Editing a nanobody against a GST C-terminal domain-containing protein

An arginine stood out in this binding site, a long, positively charged side chain beside a largely hydrophobic patch of helix. It belonged to the target, a GST C-terminal domain-containing protein from Pseudomonadota, and the binder was a nanobody. Every structure and every effect on binding described here came from computation, and none from experiment.

Target sequence, possibly one domain of the protein: MVIPPINTIIVQTILLPPERQDETVLGQAQRLLAKSLAPVNEALEGKDYLIGDFSAADIMLGHSCFMSNRLGCVAEEMTNLKGYVQRITERPAFKTAIEMQ

Starting nanobody: QVQLQESGGGLVQAGGSLRLSCAASGRTDSIAGDAWFRQTPGKEREFVAAILWNGRITLYADSVKGRLTISRGNAKNTVSLQMNVLKPDDTAVYYCAAALFDGPPYEYYWGQGTQVTVSS

A model of the two together, with the target as the first chain:
Amino acid sequence: MVIPPINTIIVQTILLPPERQDETVLGQAQRLLAKSLAPVNEALEGKDYLIGDFSAADIMLGHSCFMSNRLGCVAEEMTNLKGYVQRITERPAFKTAIEMQ
Amino acid sequence: QVQLQESGGGLVQAGGSLRLSCAASGRTDSIAGDAWFRQTPGKEREFVAAILWNGRITLYADSVKGRLTISRGNAKNTVSLQMNVLKPDDTAVYYCAAALFDGPPYEYYWGQGTQVTVSS
């Protein structure tokens, strides 16, 4: 659910020229992404990583969180997610996984 | 901070094919997507096709759907435009463009352009 809205937001804000952009499609993608990020932010309460310790879950979902933050789609009140993105981007395993994509 | 160089243009008869390539250098890890535009003298640049950084989304102008295909090359820093069933109306200078994650919104880095001429 998180990846398709991210790709749509990139297309509608960065890749396509303004005359081909669709504000309705963008708004729908932004709302869907926010709905998908909220439970991730809650799940991170009291944890450094998604399961507690760094795991494969952080490789898979962490990239989506990283991209969401890069696009300005992680709300300021989502403080757990903000901290999480900083922590995972400092890890060599995460950096290596991003480079392989 | 990104440099783009097109190649593969030339003269072709109507119904023919050409393959354009675009090589990127510089801050290529910041590219969010690539696009092809085309321009005839006295007119604004016209969108042709775009491809997301991970290749998962491609987009086309209606005038070229089914005839032109954008793809990423084997090297990470290349994008190609396969042009089939060419028409005289496809005659233009074709520009490769790159949009960056951290660049100003709706701004592209541009290549120098490559001429495509389709004779009837």
């Amino acid at each position: 659910m998180v990846i398709p809205p991210i790709n749509t937001i990139i297309v509608q804000t960065i890749l396509l020229p303004p005359e081909r952009q669709d504000e309705t499609v963008l708004g729908q993608a932004q709302r869907l992404l926010a709905k998908s990020l909220a439970p991730v932010n809650e799940a991170l309460e009291g944890k450094d990583y998604l399961i507690g310790d760094f795991s494969a879950a952080d490789i898979m979902l962490g990239h989506s969180c990283f991209m969401s933050n890069r696009l300005g789609c992680v709300a300021e009140e989502m403080t757990n997610l903000k901290g999480y993105v900083q922590r995972i981007t400092e890890r060599p395993a995460f950096k290596t996984a991003i480079e392989m994509q | 901070q990104v440099q783009l160089q097109e190649s593969g243009g030339g003269l072709v008869q109507a119904g023919g094919s050409l393959r354009l390539s675009c090589a990127a250098s510089g801050r290529t890890d910041s590219i969010a997507g690539d696009a092809w535009f085309r321009q005839t003298p006295g007119k604004e640049r016209e969108f042709v096709a775009a491809i997301l950084w991970n290749g998962r989304i491609t987009l086309y102008a209606d005038s070229v759907k089914g005839r032109l295909t954008i793809s990423r090359g084997n090297a990470k820093n290349t994008v190609s435009l396969q042009m089939n069933v060419l028409k005289p109306d496809d005659t233009a200078v074709y520009y490769c463009a790159a949009a960056l994650f951290d660049g100003p919104p709706y701004e592209y880095y541009w290549g120098q352009g490559t001429q495509v001429t389709v004779s009837s």

Residues are numbered sequentially along each chain, without an antibody numbering scheme. The arginine was target Arg70, near Met67. Target Ile10, Ile14 and Leu15 offered a hydrophobic helical surface, followed by a short loop at Leu16 and Pro17. The nanobody met this site with its three binding loops, CDR1, CDR2 and CDR3, and part of its framework. Each mutant was made from, and compared with, the parent sequence, meaning the best design up to that point. All edits were in the binder.

1. Binding to the target, given p.Ala99Phe and p.Phe101Leu, was predicted to drop sharply. Both positions lay in CDR3, where Ala99 had rested against target Ile14 and Phe101 against target Ile10, Met67 and Arg70. The mutant could not be placed reliably. Moving the aromatic ring to another position may have spoiled the fit despite keeping the loop hydrophobic, though either edit could have been responsible. Neither was kept.

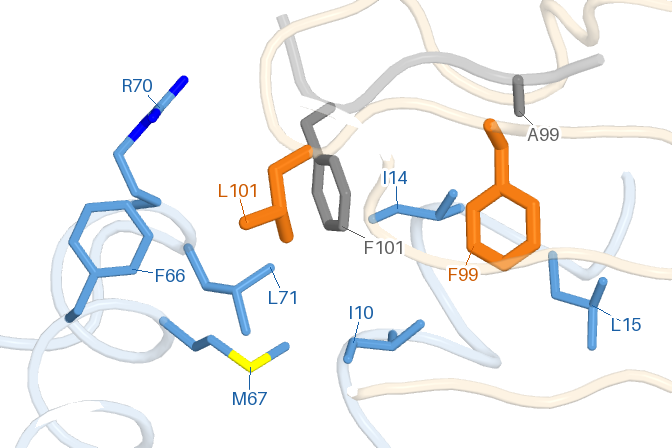
The edits p.Ala99Phe and p.Phe101Leu are shown near target Ile10, Ile14, Met67 and Arg70, with old side chains gray, new ones orange and target residues blue. These views use one predicted model apiece and draw its polar contacts as dashes; the text follows the consensus of the predictions, so the two can differ.

2. For the mutant with p.Ile51Glu and p.Tyr108Ser, the modelled interface bound far worse. Ile51 in CDR2 had only grazed target Leu15, while Tyr108 in CDR3 had hydrogen-bonded to that residue's backbone. No dependable pose emerged. Serine was probably too short to replace tyrosine, and glutamate put a charge in a hydrophobic position, but the two effects could not be separated. The parent sequence stayed.

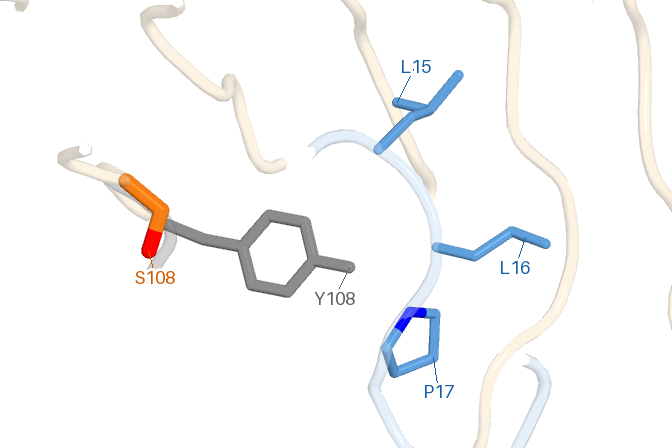
The edit p.Tyr108Ser is shown near target Leu15, Leu16 and Pro17, with the mutant laid onto the parent's pose.

3. Following p.Gly33Ala, the complex was predicted to be much less stable. Gly33 in CDR1 had made only slight contact with target Leu15, and the mutant's position on the target was uncertain. Glycine takes up minimal room and permits unusual backbone angles, so even a methyl group may have crowded or reshaped the loop. Glycine was retained.

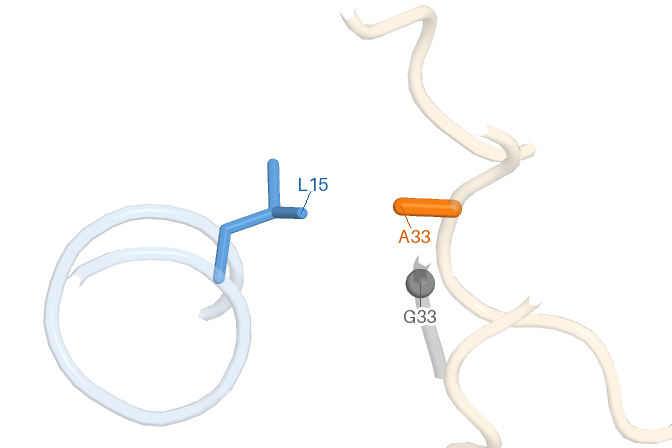
The edit p.Gly33Ala is shown beside target Leu15.

4. Put simply, p.Ala99Leu with p.Phe101Tyr made the binder stick much less tightly in the prediction. Ala99's contact with target Ile14 and Phe101's with target Ile10, Met67 and Arg70 gave way to an unresolved binding mode. Leucine added a branched hydrocarbon, and tyrosine added a hydroxyl that would need a partner if buried. Either might have fitted poorly, and both were discarded.

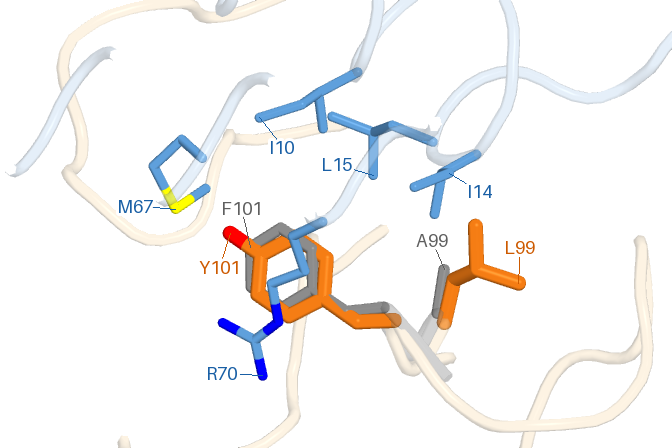
The edits p.Ala99Leu and p.Phe101Tyr are shown near target Ile10, Ile14, Met67 and Arg70, with the mutant laid onto the parent's pose.

5. With p.Tyr108Lys, the modelled binder held the target far less firmly. Tyr108 had hydrogen-bonded to the backbone of target Leu15, whereas the lysine mutant found no convincing placement. Lysine can donate hydrogen bonds too, so this single edit suggested that a donor was not enough and that tyrosine's rigid, neutral ring also mattered. Tyrosine stayed.

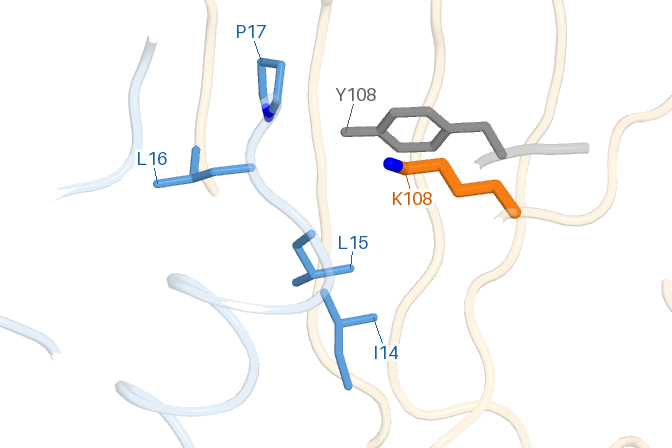
The edit p.Tyr108Lys is shown near target Ile14, Leu15, Leu16 and Pro17.

6. The edit p.Ala32Leu seemed to hurt predicted binding, plainly though less severely than the preceding edits. Ala32 in CDR1 had sat against target Ile14, and the leucine mutant lacked a trustworthy pose. A larger hydrophobic group helps where there is space to fill, and alanine may already have filled this space. The edit was dropped.

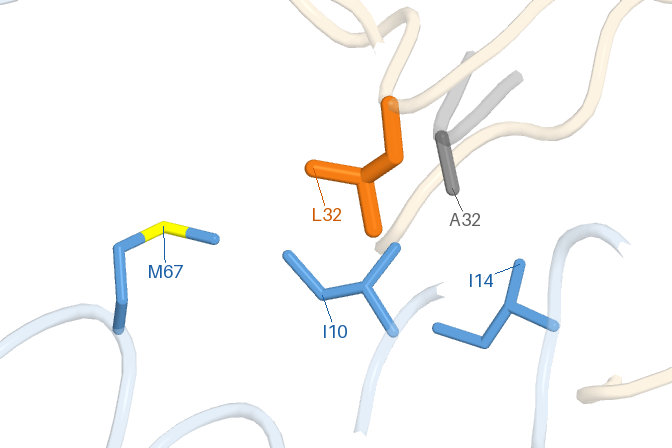
The edit p.Ala32Leu is shown near target Ile10, Ile14 and Met67.

7. Binding, given p.Asp34Gly and p.Phe101Ala, was computed to fall steeply. Asp34 in CDR1 had brushed target Leu15, and Phe101 had spanned target Ile10, Met67 and Arg70. No clear arrangement replaced these contacts. Losing the ring probably removed useful hydrophobic surface, although the new glycine could also have loosened CDR1. Neither edit went forward.

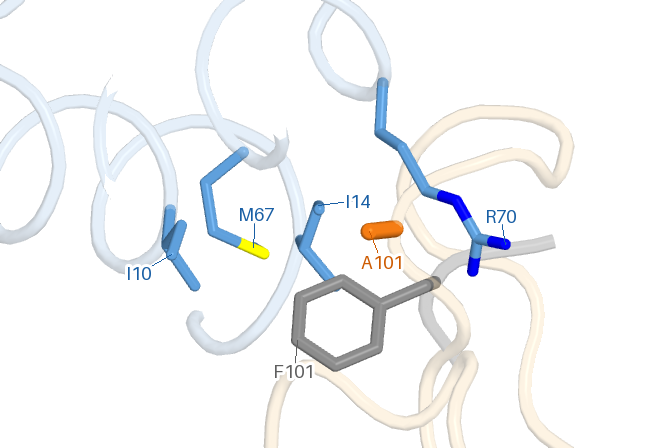
The edit p.Phe101Ala is shown near target Ile10, Ile14, Met67 and Arg70.

8. For the mutant carrying p.Leu52Tyr and p.Tyr108Phe, the interface was predicted to bind much worse. Leu52 in CDR2 had lain against target Asn7 and Ile10, and Tyr108 had bonded to the backbone of target Leu15. The new complex could not be modelled with assurance. Phenylalanine lacked the hydroxyl for that bond, while tyrosine at 52 may have been too bulky. With the cause unresolved, the parent sequence stood.

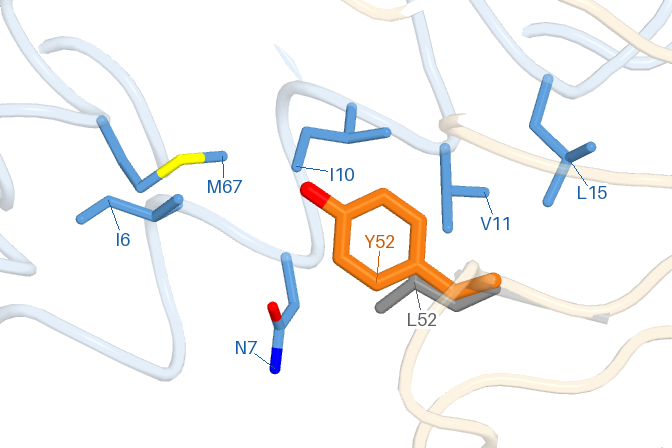
The edit p.Leu52Tyr is shown near target Asn7, Ile10 and Val11, with the mutant laid onto the parent's pose.

9. Following p.Leu52Ser, the computed complex was far less stable. Leucine had covered target Asn7 and Ile10, but the serine mutant had no well-defined pose. A small polar side chain would leave Ile10 more exposed, so this position appeared to need leucine's hydrophobic shape. Leu52 remained.

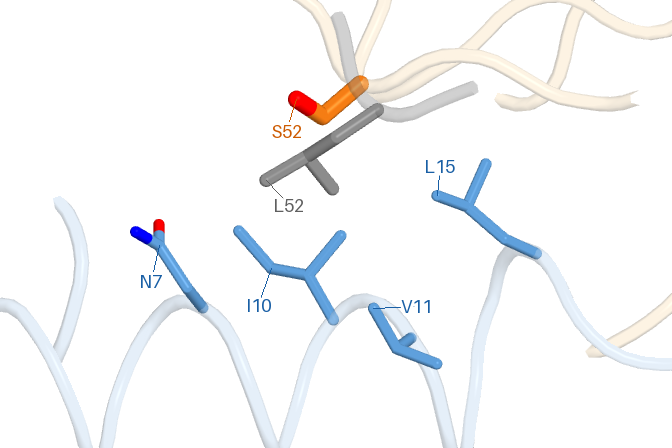
The edit p.Leu52Ser is shown near target Asn7, Ile10, Val11 and Leu15.

10. In short, p.Ala99Met with p.Phe101Asp was expected to make the binder stick far less tightly. The contacts of Ala99 with target Ile14 and of Phe101 with target Ile10, Met67 and Arg70 had no reliable counterparts. Aspartate might in principle pair with Arg70, but here it would also bring charge close to hydrophobic side chains. Methionine's share of the loss was unknown, and both edits were set aside.

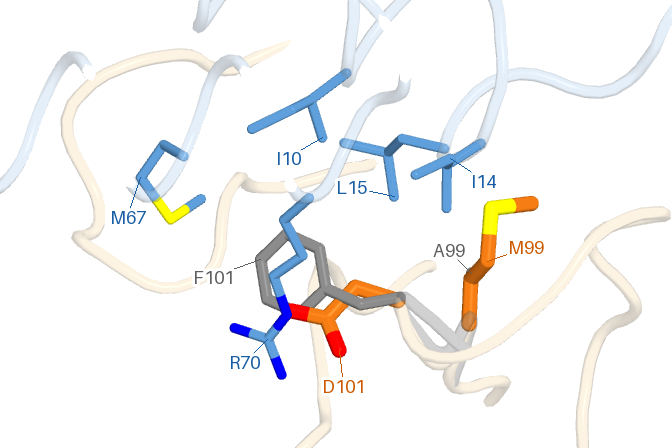
The edits p.Ala99Met and p.Phe101Asp are shown near target Ile10, Ile14, Met67 and Arg70, with the mutant laid onto the parent's pose.

11. With p.Tyr106Thr and p.Tyr108Ile, the binder was predicted to hold the target much less firmly. Tyr106 in CDR3 had touched target Thr13, Pro18 and Gln21, and Tyr108 had supplied its hydrogen bond to target Leu15. The mutant's docking was indeterminate. Two short, branched side chains probably could not match the reach and flat surfaces of two rings. Both tyrosines stayed in the parent sequence.

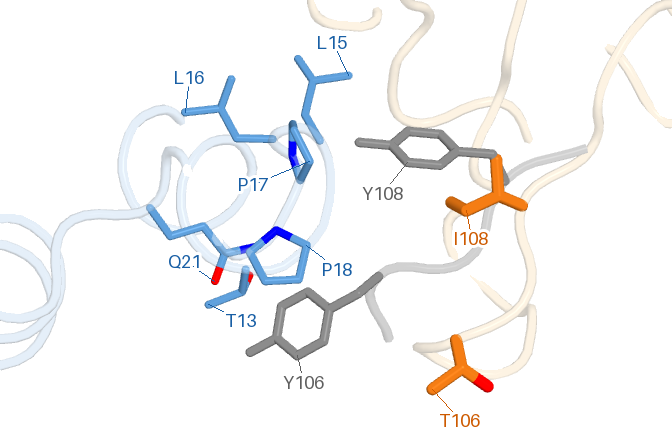
The edits p.Tyr106Thr and p.Tyr108Ile are shown near target Thr13, Leu15, Pro18 and Gln21, with the mutant laid onto the parent's pose.

12. The edit p.Ile57Leu seemed to hurt modelled binding badly. Ile57 in CDR2 had met target Asn7 and Val11, and no credible pose was found with leucine. The contacts did not explain so large a loss between isomers. Isoleucine branches closer to the backbone and favors extended conformations, which may have mattered. It was retained.

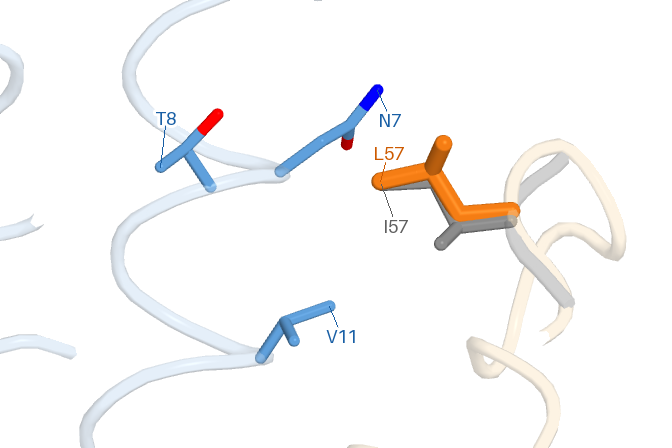
The edit p.Ile57Leu is shown near target Asn7, Thr8 and Val11.

13. Predicted binding, given p.Gly33Asp, dropped sharply. Gly33's light touch on target Leu15 gave way to an uncertain complex. Aspartate brought both bulk and charge toward a hydrophobic surface, but since alanine had also fared badly, the simpler inference was that this position tolerated little side chain at all. The parent sequence was unchanged.

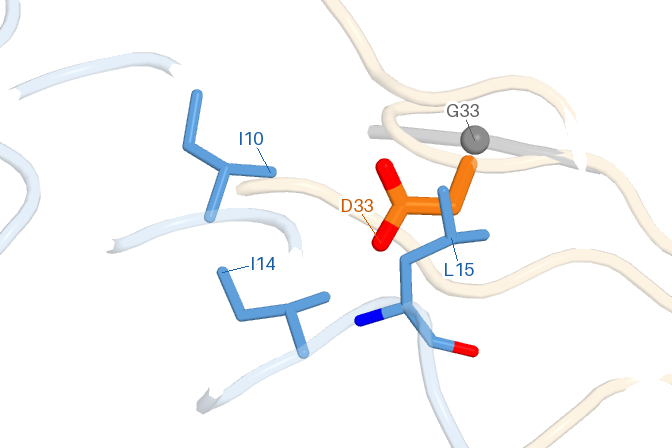
The edit p.Gly33Asp is shown near target Ile10, Ile14 and Leu15, with the mutant laid onto the parent's pose.

14. For the p.Ser30Asp mutant, the interface was predicted to bind better. Ser30 in CDR1 had made no lasting contact with the target, whereas Asp30 formed a salt bridge with target Arg70. Binder Asp102 in CDR3, though unedited, gained a salt bridge to the same arginine. The benefit probably came from supplying a complementary charge without giving up a side chain already engaged in the interface. This mutant became the parent sequence.

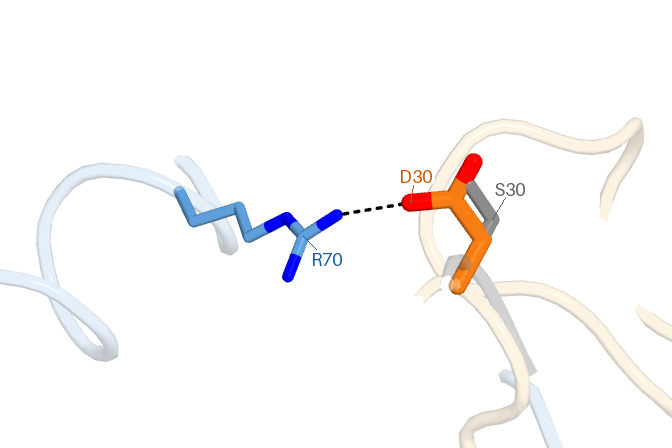
The edit p.Ser30Asp is shown with target Arg70.

15. Following p.Ile57Tyr and p.Asp102Gly, the complex was computed to be much less stable. Ile57 had contacted target Asn7 and Val11, and Asp102 had paired with target Arg70. The mutant could not be positioned with any certainty. A ring may have suited position 57 poorly, as leucine had, while glycine removed a charge and could have made CDR3 more mobile. Neither edit was adopted.

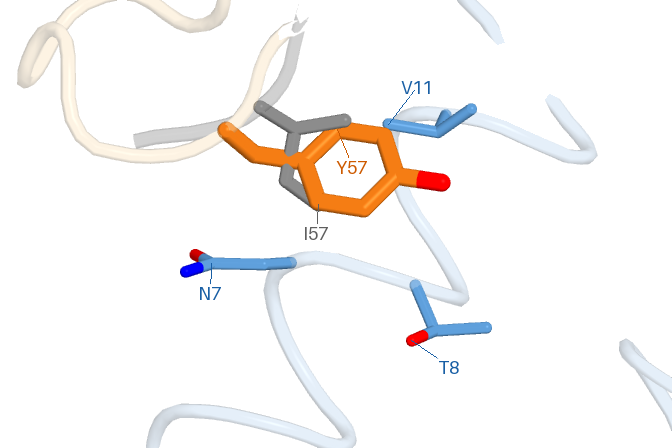
The edit p.Ile57Tyr is shown near target Asn7, Thr8 and Val11.

16. Put simply, p.Ala99Phe on its own made the modelled binder stick far less tightly. Alanine had nestled against target Ile14, and phenylalanine left the pose in doubt. This edit was therefore damaging even with Phe101 intact. A broad, rigid ring with no polar group apparently did not suit the space beside Ile14. The parent sequence kept Ala99.

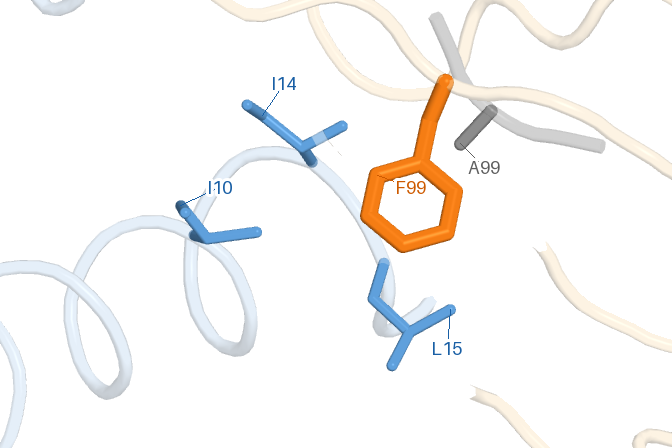
The edit p.Ala99Phe is shown near target Ile10, Ile14 and Leu15.

17. With p.Asp102Ser, the binder was predicted to hold the target about as firmly as before. The salt bridge from Asp102 to target Arg70 disappeared, and serine made no persistent contact. That bridge thus seemed dispensable, perhaps because binder Asp30 could satisfy the arginine alone. It also suggested that losing this charge did not explain mutant 15. Offering no gain, the edit was not carried forward.

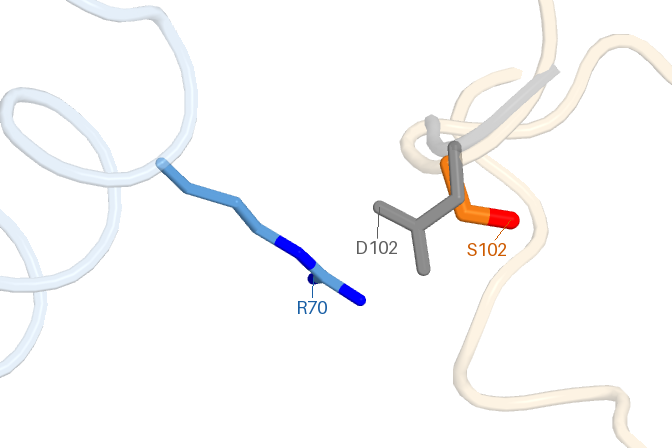
The edit p.Asp102Ser is shown with target Arg70.

18. The pair p.Ala50Asn and p.Ile51Leu seemed to hurt predicted binding severely. In CDR2, Ala50 had pressed against target Leu15 and Ile51 had just skimmed it. No reliable complex resulted. Asparagine would place a larger, polar group against a hydrocarbon side chain, a plausible cause, although the change at 51 could have contributed. Both edits were rejected.

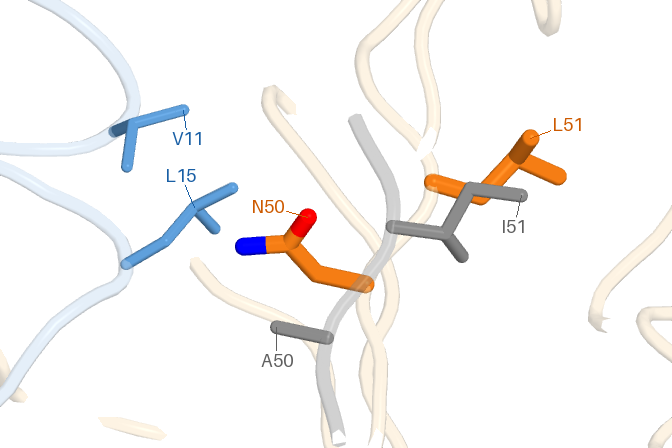
The edits p.Ala50Asn and p.Ile51Leu are shown near target Val11 and Leu15.

19. Binding, given p.Ala99Arg and p.Tyr106Phe, was predicted to rise. Arg99 kept alanine's contact with target Ile14 and added hydrogen bonds to the backbone of target Ile14 and Leu16. Its flexible chain and polar tip may have achieved what phenylalanine, leucine and methionine could not, since backbone carbonyls at a helix end often accept such bonds. Tyr106 had rested on target Pro18 in the parent sequence, whereas Phe106 lay against target Thr13, Ile14 and Leu71, a setting that plausibly suited a ring without a hydroxyl. The pose also shifted. Binder Leu52 and Ile57 reached target Leu15, and binder Trp53 reached target Ile10, while Leu52 left target Asn7 and binder Phe47 left target Leu16 and Arg20. Neither edit was tested alone, so the credit belonged to the pair, and both were kept.

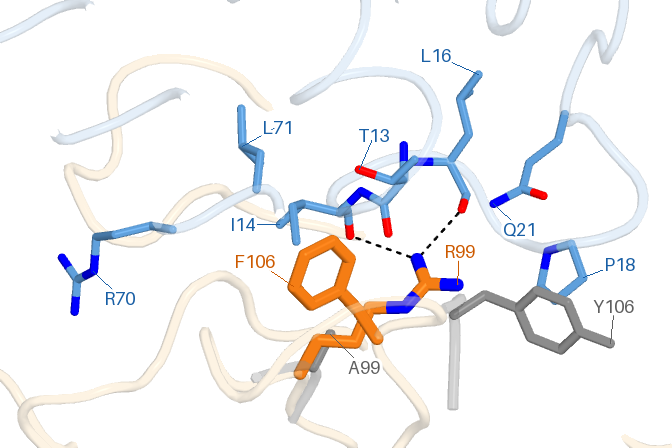
The edits p.Ala99Arg and p.Tyr106Phe are shown near target Thr13, Ile14, Leu16 and Leu71, with the old binder laid onto the new pose.

Mutant 19 was the best design overall, combining p.Ser30Asp, p.Ala99Arg and p.Tyr106Phe. It was predicted to bind far better than the starting nanobody, with a confidently modelled interface.

Final nanobody: QVQLQESGGGLVQAGGSLRLSCAASGRTDDIAGDAWFRQTPGKEREFVAAILWNGRITLYADSVKGRLTISRGNAKNTVSLQMNVLKPDDTAVYYCAARLFDGPPFEYYWGQGTQVTVSS

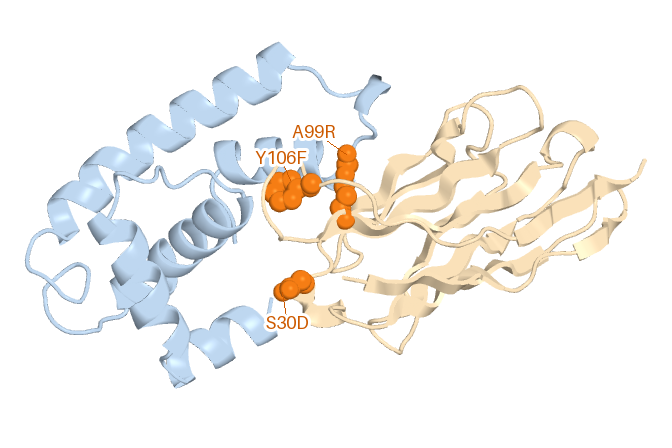
The whole final complex is shown with the target pale blue, the binder pale orange and the side chains that differ from the start as orange spheres.

The predictions favored close hydrophobic cover of target Ile10, Ile14 and Leu15. The binder supplied it with small side chains at Ala32 and Ala50, aliphatic ones at Leu52, Ile57 and Leu59, and rings at Trp53 and Phe106. Binder Phe101 covered target Met67 and Arg70, and Tyr108 ended up against target Pro18. In the framework, Phe47 met target Pro17 and Tyr60 made a backbone hydrogen bond with target Arg20. The favored polar additions were an acidic residue at binder position 30, facing target Arg70, and a long hydrogen-bond donor at 99, reaching the backbone of target Ile14 and Leu16, the latter supported only alongside Phe106. A second acid at 102 appeared optional.

The predictions argued against replacing binder Gly33, enlarging Ala32, putting serine at 52 or lysine at 108, placing phenylalanine at 99, or even exchanging Ile57 for leucine. Every mutant that replaced Phe101 also fared poorly, though always with a second edit. Overall, the models favored preserving the snug hydrophobic fit and adding charged side chains where the target offered them a specific partner.